# Side-chain substitutions in a minibinder against BioV

Our target is BioV, a pimelyl-ACP methyl ester esterase from Campylobacterota: MKICKNFFSGFCFEDECELFDDYLIQNDFTVAGFSYGAIKAFEYVLNSSFRVDKLQLFSPAFFQNFDEKFKRTQLMYFKKDEDSYIENFLKNVIYPSNKDISNYFKKGSKEELEELLTYVWEEEKLQKVLEKGVKIEVYLGAEDKIIDALKAKDFLKSYATVYYFKDKGHLL

Our starting design is a minibinder of 82 residues: NEVFAGLDDGKLNNRLLTQLVKALLDAEDLAEQGRDTPEVQALIAKIKAAEEKLIELGDEEDPEIEKLVYEIVAKMQAMQNQ

In silico complex, binder last:
């Protein structure tokens, strides 16, 4: 089992950092996160007194372009049948790949889902992270079924180097 | 623009729950706009009770609950037009 240092896991994931080995930098001054974990990685770097040179955001959870009805509907479906919701979520996470993620599963909570759906990426916070000398990298797949990758790219490109892949999804 | 899991998957009760989510948002909006009347509060309570019943039913269809949801939606639309 690979040890995931300075890596924040996505919703329903734990210890999944090796899935990103094609891009992931593992050193003392690089922090990374996948999806929901990208939010946690970003907030960690924003509030940390430790030196961070690079922040890698893999398919960051980005839902501020969706309205309140969408967000409440997601939470209602999760409340109604958590297992069915998670099964469909993971199917969309894997698309279009056929990667086996069974070794990385950790059942997510309603609190985590609500947090990721309601988080707002603020330009002021992004600017503060840059002012600390942190270089931000964002990795996005055009086939992503979880987030609107184009909306995320357009918002984040002013603060980060964005790698946008035509043939990849949420897992890259 | 596709969204992740939890969208309407062709199941009636998921569609009914989605209608109730909209109805609740609309009723809350009326209350916020200064129309926080006993009638609006009664409708909010009715919506929340219907949501809980649909959650208890899972995918089991109940024509009485379906009828109730459609009556709630019609009532909400009527109140918005006042």
């Amino acid at each position: 089992m690979k040890i995931c240092k300075n890596f924040f896991s996505g919703f329903c994931f734990e210890d999944e950092c090796e899935l990103f080995d094609d891009y992931l930098i593992q050193n003392d001054f690089t922090v990374a996160g996948f999806s929901y974990g990208a939010i946690k990685a970003f907030e960690y770097v924003l509030n940390s007194s430790f030196r961070v040179d690079k922040l890698q955001l893999f398919s960051p959870a980005f839902f501020q372009n969706f309205d309140e009805k969408f967000k409440r509907t997601q939470l209602m479906y999760f409340k109604k049948d958590e297992d069915s919701y998670i099964e469909n979520f993971l199917k969309n996470v894997i698309y279009p790949s056929n990667k086996d993620i069974s070794n990385y599963f950790k059942k997510g909570s309603k609190e985590e889902l609500e947090e990721l759906l309601t988080y707002v990426w603020e330009e002021e916070k992004l600017q503060k992270v840059l002012e600390k000398g942190v270089k931000i990298e964002v990795y996005l797949g055009a086939e992503d079924k979880i987030i609107d990758a184009l909306k995320a790219k357009d918002f984040l490109k002013s603060y980060a180097t964005v790698y946008y892949f035509k043939d990849k999804g949420h897992l890259l | 623009n596709e969204v992740f899991a939890g969208l309407d998957d062709g199941k009636l009760n998921n569609r009914l729950l989605t209608q109730l989510v909209k109805a609740l948002l609309d009723a809350e909006d009326l209350a916020e706009q200064g129309r926080d009347t006993p009638e609006v509060q009664a409708l909010i309570a009715k919506i929340k009770a219907a949501e809980e019943k649909l959650i208890e039913l899972g995918d089991e269809e109940d024509p009485e609950i379906e009828k109730l949801v459609y009556e709630i939606v019609a009532k909400m639309q009527a109140m918005q037009n006042q």

Let's begin with the site. At one end, a loop near the binder's N-terminus reaches into a largely hydrophobic pocket lined by target residues F63, Y85, F89 and L117, and runs alongside the target's backbone at K145. Next door, the binder's first and second helices lie across a helical surface of BioV. There the target presents M76 and Y77, flanked by positive charges: K69 and R72 on one side, K79 and K80 on the other.

All the structures and outcomes we discuss are computed predictions about the interface, and none is a measurement. Each mutant is made from the running best and compared with it, beginning with the starting design.

## K to E at position 22

We start in the binder's first helix with K to E at position 22, and predicted binding is essentially unchanged. The original lysine rests against the target's K69. Glutamate keeps that contact and adds a salt bridge, while the binder's V21 picks up the target's M76. You might expect a reward for pairing opposite charges, but an exposed salt bridge may barely repay the cost of displacing water. We keep the starting design.

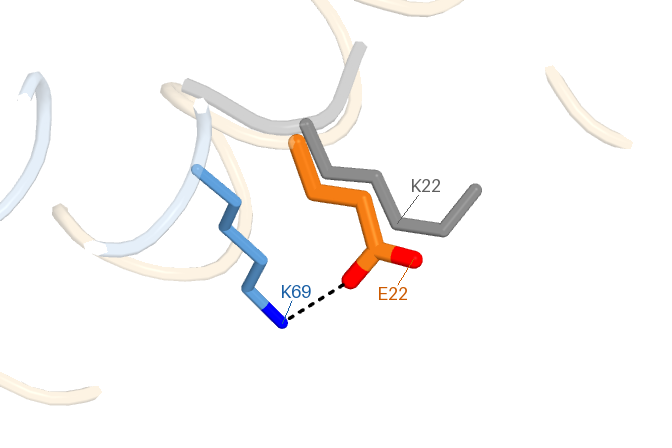
K to E at position 22 beside target K69, with the old side chain in gray, the new one in orange and the target in blue. The close-ups each come from a single predicted structure, whose polar contacts are dashed; the discussion ignores those that don't recur across predictions.

## L to K at position 24

With L to K at position 24, the modelled interface deteriorates sharply. This leucine, also in the first helix, only grazes the target's R72, yet the lysine mutant cannot be placed reliably on BioV. A new positive charge near R72 could be responsible, or the leucine may support the binder's own fold. The substitution is dropped.

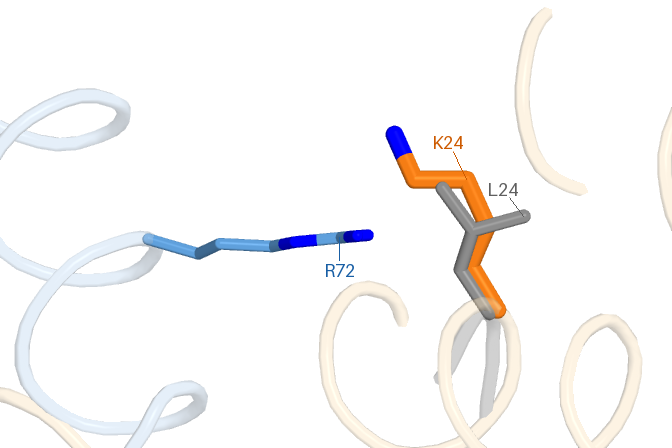
L to K at position 24 near target R72, with the mutant superimposed on the earlier pose.

## V to M at position 3

Moving to the N-terminal loop, V to M at position 3 ranks about level with the running best. Valine lies against the target's F66 and F70. Methionine retains only F66, and elsewhere the binder's V21 meets the target's M76. The longer hydrophobic side chain seems to offer no net advantage, so valine stays.

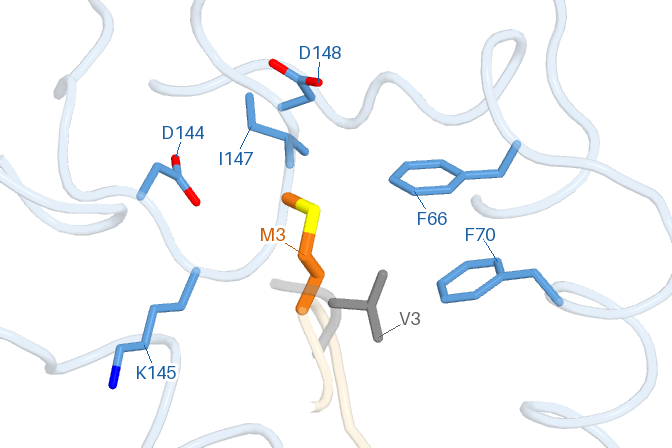
V to M at position 3, with target residues including F66, F70 and K145.

## E to K at position 52

In the second helix, E to K at position 52 is expected to hurt a great deal. The glutamate forms a salt bridge with the target's K79, and once it becomes lysine, the prediction no longer settles on a convincing complex. The likely reason is that an attraction has become a repulsion beside an already positive surface. We keep E52.

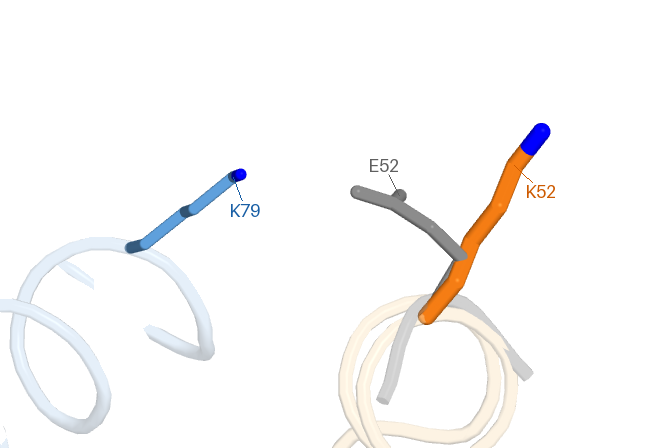
E to K at position 52, shown with target K79.

## L to K at position 17

Back in the first helix, L to K at position 17 ranks far worse. Leucine nestles against the target's M76 and K80, whereas the mutant has no dependable placement. Remember that a lysine such as K80 has a long hydrocarbon stem, which a leucine can cover well. The substitution probably spoils that nonpolar contact while bringing like charges together, and it is not carried forward.

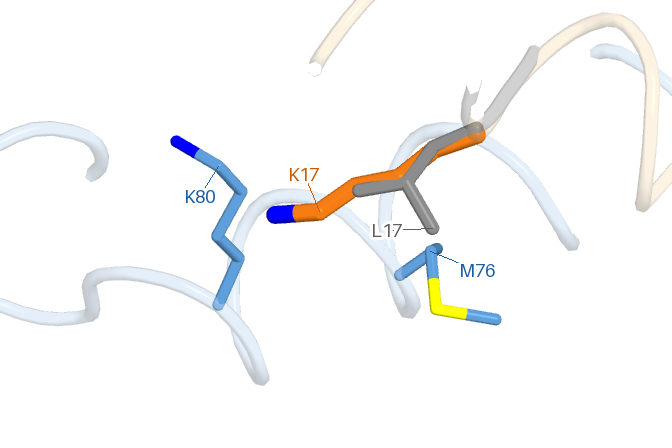
L to K at position 17 with target M76 and K80, the mutant overlaid on the earlier pose.

## E to R at position 28

Predicted binding is greatly reduced by E to R at position 28. From its place in the first helix, the glutamate makes a salt bridge to the target's R72. With arginine there, it is unclear how the binder would sit at all. Setting one arginine opposite another plausibly pushes this end of the helix away. The starting design remains the running best.

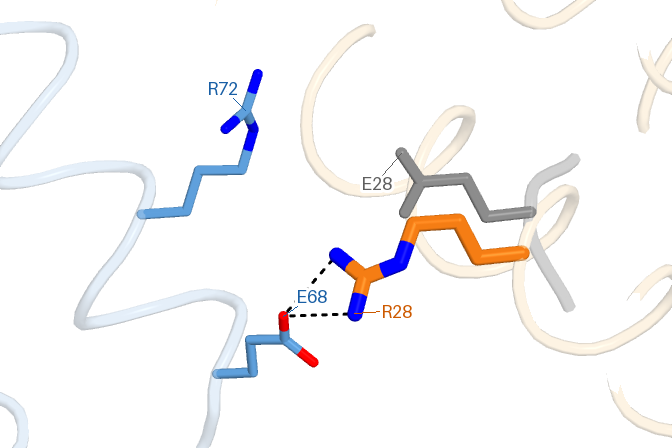
E to R at position 28, alongside target E68 and R72.

## F to L at position 4

Now we take F to L at position 4, and the modelled interface improves. Phenylalanine reaches from the binder's loop into the pocket, touching target residues F63, Q74, Y85, F89, L113, L117 and I146, with a backbone hydrogen bond to K145.

Leucine gives up the packing with Y85, L113 and I146 but picks up the target's F70. Its backbone keeps the bond to K145 and adds hydrogen bonds to the target's N92 and the backbone of I146. Farther off, the binder's V21 gains contact with target M76 as the binder's I55 loses it. One reading is that a smaller, more flexible side chain lets the loop settle where its backbone pairs more fully. This mutant becomes the running best.

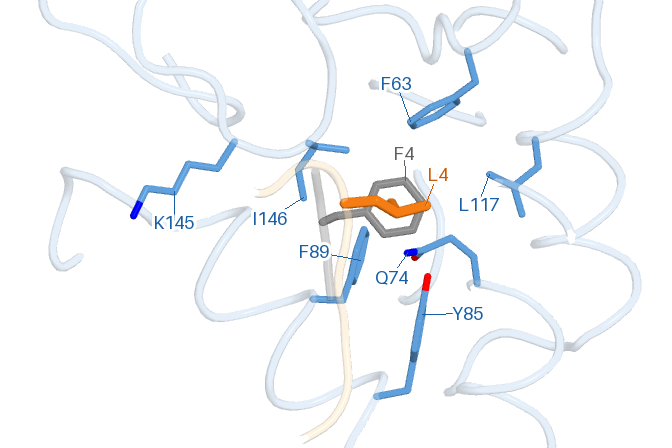
F to L at position 4 among target F63, Q74, Y85, F89, L117, K145 and I146.

## L to F at position 25

On that background, L to F at position 25 is expected to help. Leucine, in the first helix, touches the target's E68, K69 and R72, while phenylalanine leans on K69 alone.

Much of the change happens elsewhere. The binder's D8 gains a backbone hydrogen bond to target S84, and target D81 gains a salt bridge from the binder's K11 and a hydrogen bond from its N14. In exchange, binder L7 leaves target S84, binder V21 leaves target R72, and binder T18 loses its hydrogen bond to target Y77. The ring may be seating the helix a little differently, to the benefit of distant polar contacts. We carry F25 forward along with L4.

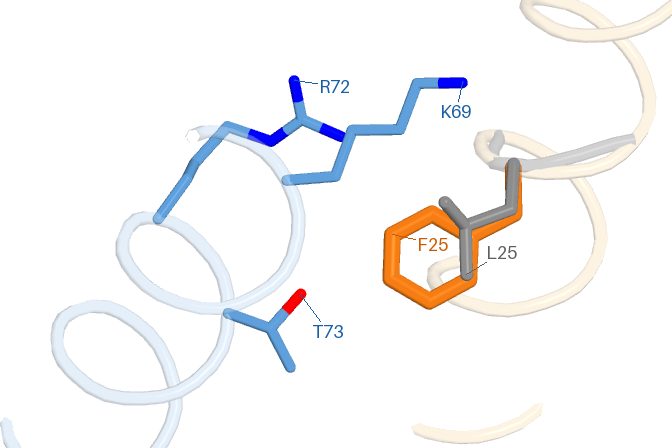
L to F at position 25 with target K69, R72 and T73, the old binder overlaid on the new pose.

## E to N at position 2

E to N at position 2 makes no real difference to the ranking. The glutamate, in the N-terminal loop, just brushes the target's K145, and asparagine has similarly faint contact with target N92 and K145. Neither side chain appears to contribute much, and the running best keeps E2.

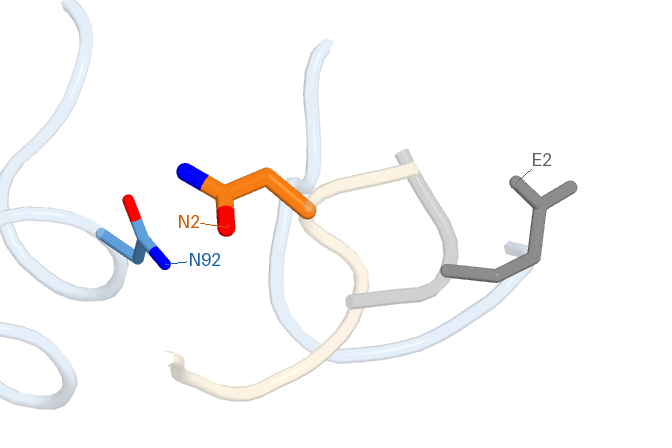
E to N at position 2 near target N92, with the old binder superimposed on the new pose.

## F to I at position 25

The mutant with F to I at position 25 ranks worse. Isoleucine touches the target's E68, K69 and R72, much as leucine did. The hydrogen bond from binder T18 to target Y77 returns, and binder V21 meets target R72 and M76, but the bonds from D8, K11 and N14 to the target's S84 and D81 disappear.

So both aliphatic residues give one arrangement, and the aromatic ring gives another. That supports the idea that phenylalanine acts through the seating of the helix, even though it touches less of the target itself. F25 stays.

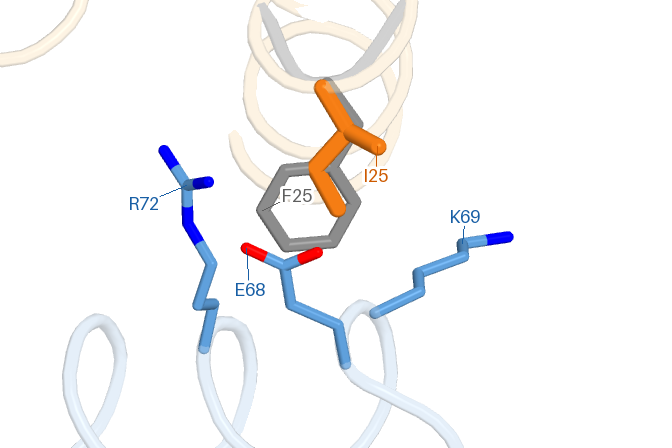
F to I at position 25 with target E68, K69 and R72, the old binder placed on the new pose.

## L to P at position 24

L to P at position 24 reduces predicted binding. Leucine's glancing contact with the target's R72 gives way to an equally light one between proline and target K69. The binder's D26 gains a salt bridge to R72, but its F25 and E32 lose their hold on K69, and its L17 parts from target Y77.

Proline lacks the backbone NH that a helix needs, so it may distort this one. Since lysine also fares badly here, a structural role for L24 would fit both results. We retain the leucine.

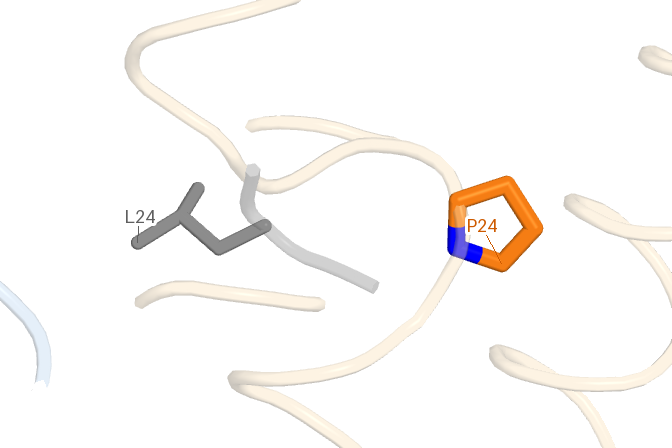
L to P at position 24, with the old binder overlaid on the new pose.

## V to S at position 3

With V to S at position 3, the modelled interface holds steady. In the current running best, this loop valine only skims the target's K145 and I146, while serine lies against target F66 and F70. Neither methionine nor a small polar residue has moved the ranking appreciably, which suggests a tolerant position. The running best is unchanged.

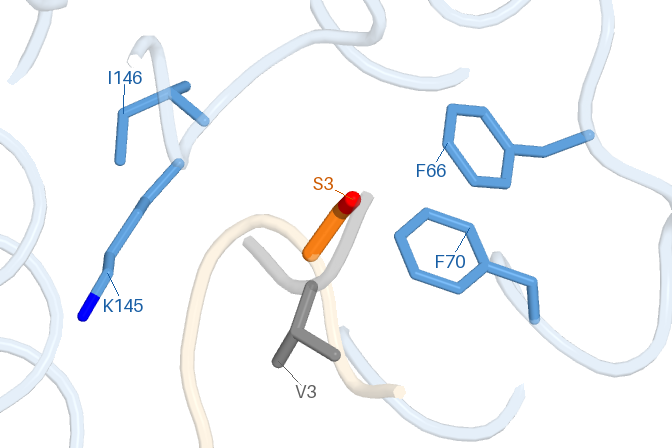
V to S at position 3, with target F66, F70, K145 and I146.

## T to I at position 18

Predicted binding is improved by T to I at position 18. Recall that this threonine in the first helix lost its hydrogen bond to the target's Y77 when F25 arrived, leaving it scarcely in contact. Isoleucine sits against the tyrosine, although the binder's L7 loses contact with target Y85. Exchanging a hydroxyl that no longer bonds to Y77 for extra hydrocarbon probably suits the aromatic ring. I18 joins the running best.

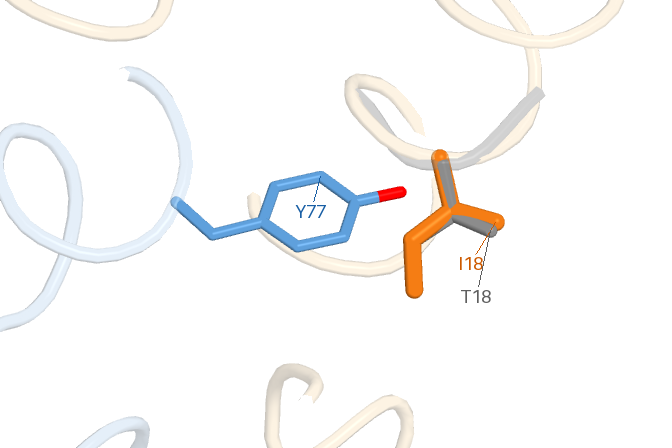
T to I at position 18, beside target Y77.

## E to I at position 28

E to I at position 28 ranks far worse. By now the glutamate lies along the target's K69 and forms salt bridges with both K69 and R72. Isoleucine finds no lasting contact, and the binder shifts. Its V21, L24 and F25 gain contacts with target K69, R72 and E68 respectively, but the distant loop suffers: binder V3 leaves target F66, and binder L4 loses target F89 and the hydrogen bond to N92.

A neutral residue is thus very costly here, as a positive one was, suggesting that the negative charge itself helps hold the binder in place. We keep E28.

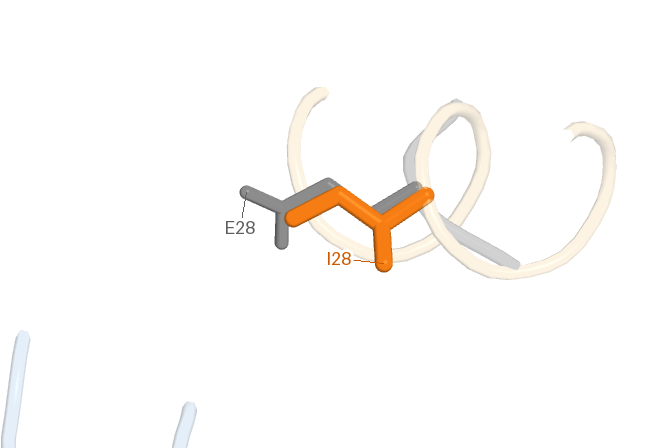
E to I at position 28, with the old binder superimposed on the new pose.

## E to K at position 51

When we make E to K at position 51, the modelled interface deteriorates severely. This glutamate in the second helix rests on the target's M76, and the lysine mutant yields no trustworthy arrangement of the two proteins. The M76 contact alone doesn't explain so large an effect, though repulsion from the generally positive surface might. The substitution is discarded.

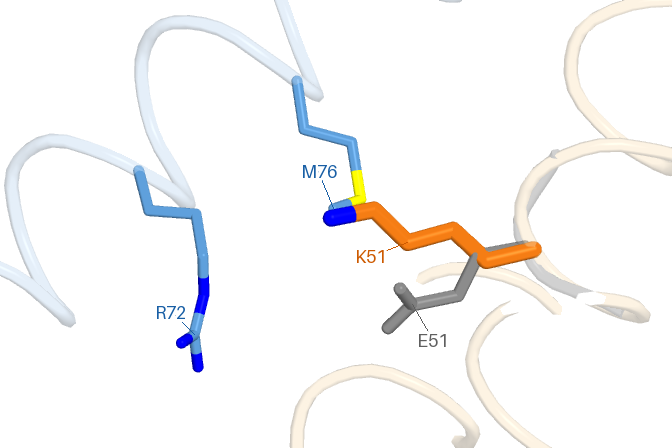
E to K at position 51 with target R72 and M76, the mutant overlaid on the earlier pose.

## The best design and what the predictions favor

The best design overall combines F to L at position 4, T to I at position 18 and L to F at position 25. It ranks far better than the starting design, and its interface is predicted with confidence.

Here is its sequence: NEVLAGLDDGKLNNRLLIQLVKALFDAEDLAEQGRDTPEVQALIAKIKAAEEKLIELGDEEDPEIEKLVYEIVAKMQAMQNQ

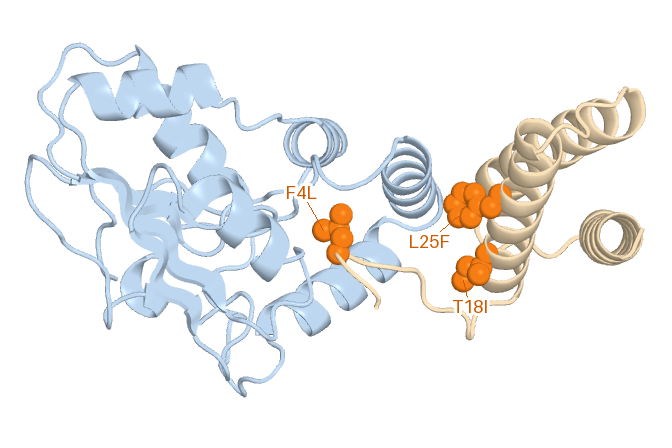
The whole final complex, with the target in pale blue, the binder in pale orange and the side chains that differ from the start as orange spheres.

So what does BioV want from a binder? In the pocket, the predictions favor leucine over phenylalanine at binder position 4, with the loop's backbone hydrogen-bonded to the target's N92, K145 and I146. Binder positions 2 and 3 tolerate the substitutions tried, without gaining from them.

Along the first helix, they favor hydrophobic side chains at positions 17 and 18, covering the target's M76 and Y77. At position 25 they prefer phenylalanine to leucine or isoleucine, apparently because of the polar contacts that come with it at target D81 and S84. Position 24 is best left as leucine, despite how little of the target it touches.

Finally, they favor keeping glutamate at binder position 28, opposite the target's K69 and R72, and at positions 51 and 52. Extra negative charge is no guarantee of a gain, as position 22 shows. The changes to avoid, on these predictions, are proline at position 24, loss of the charge at position 28, and a new positive charge at position 17, 24, 28, 51 or 52, near a target surface already rich in lysine and arginine.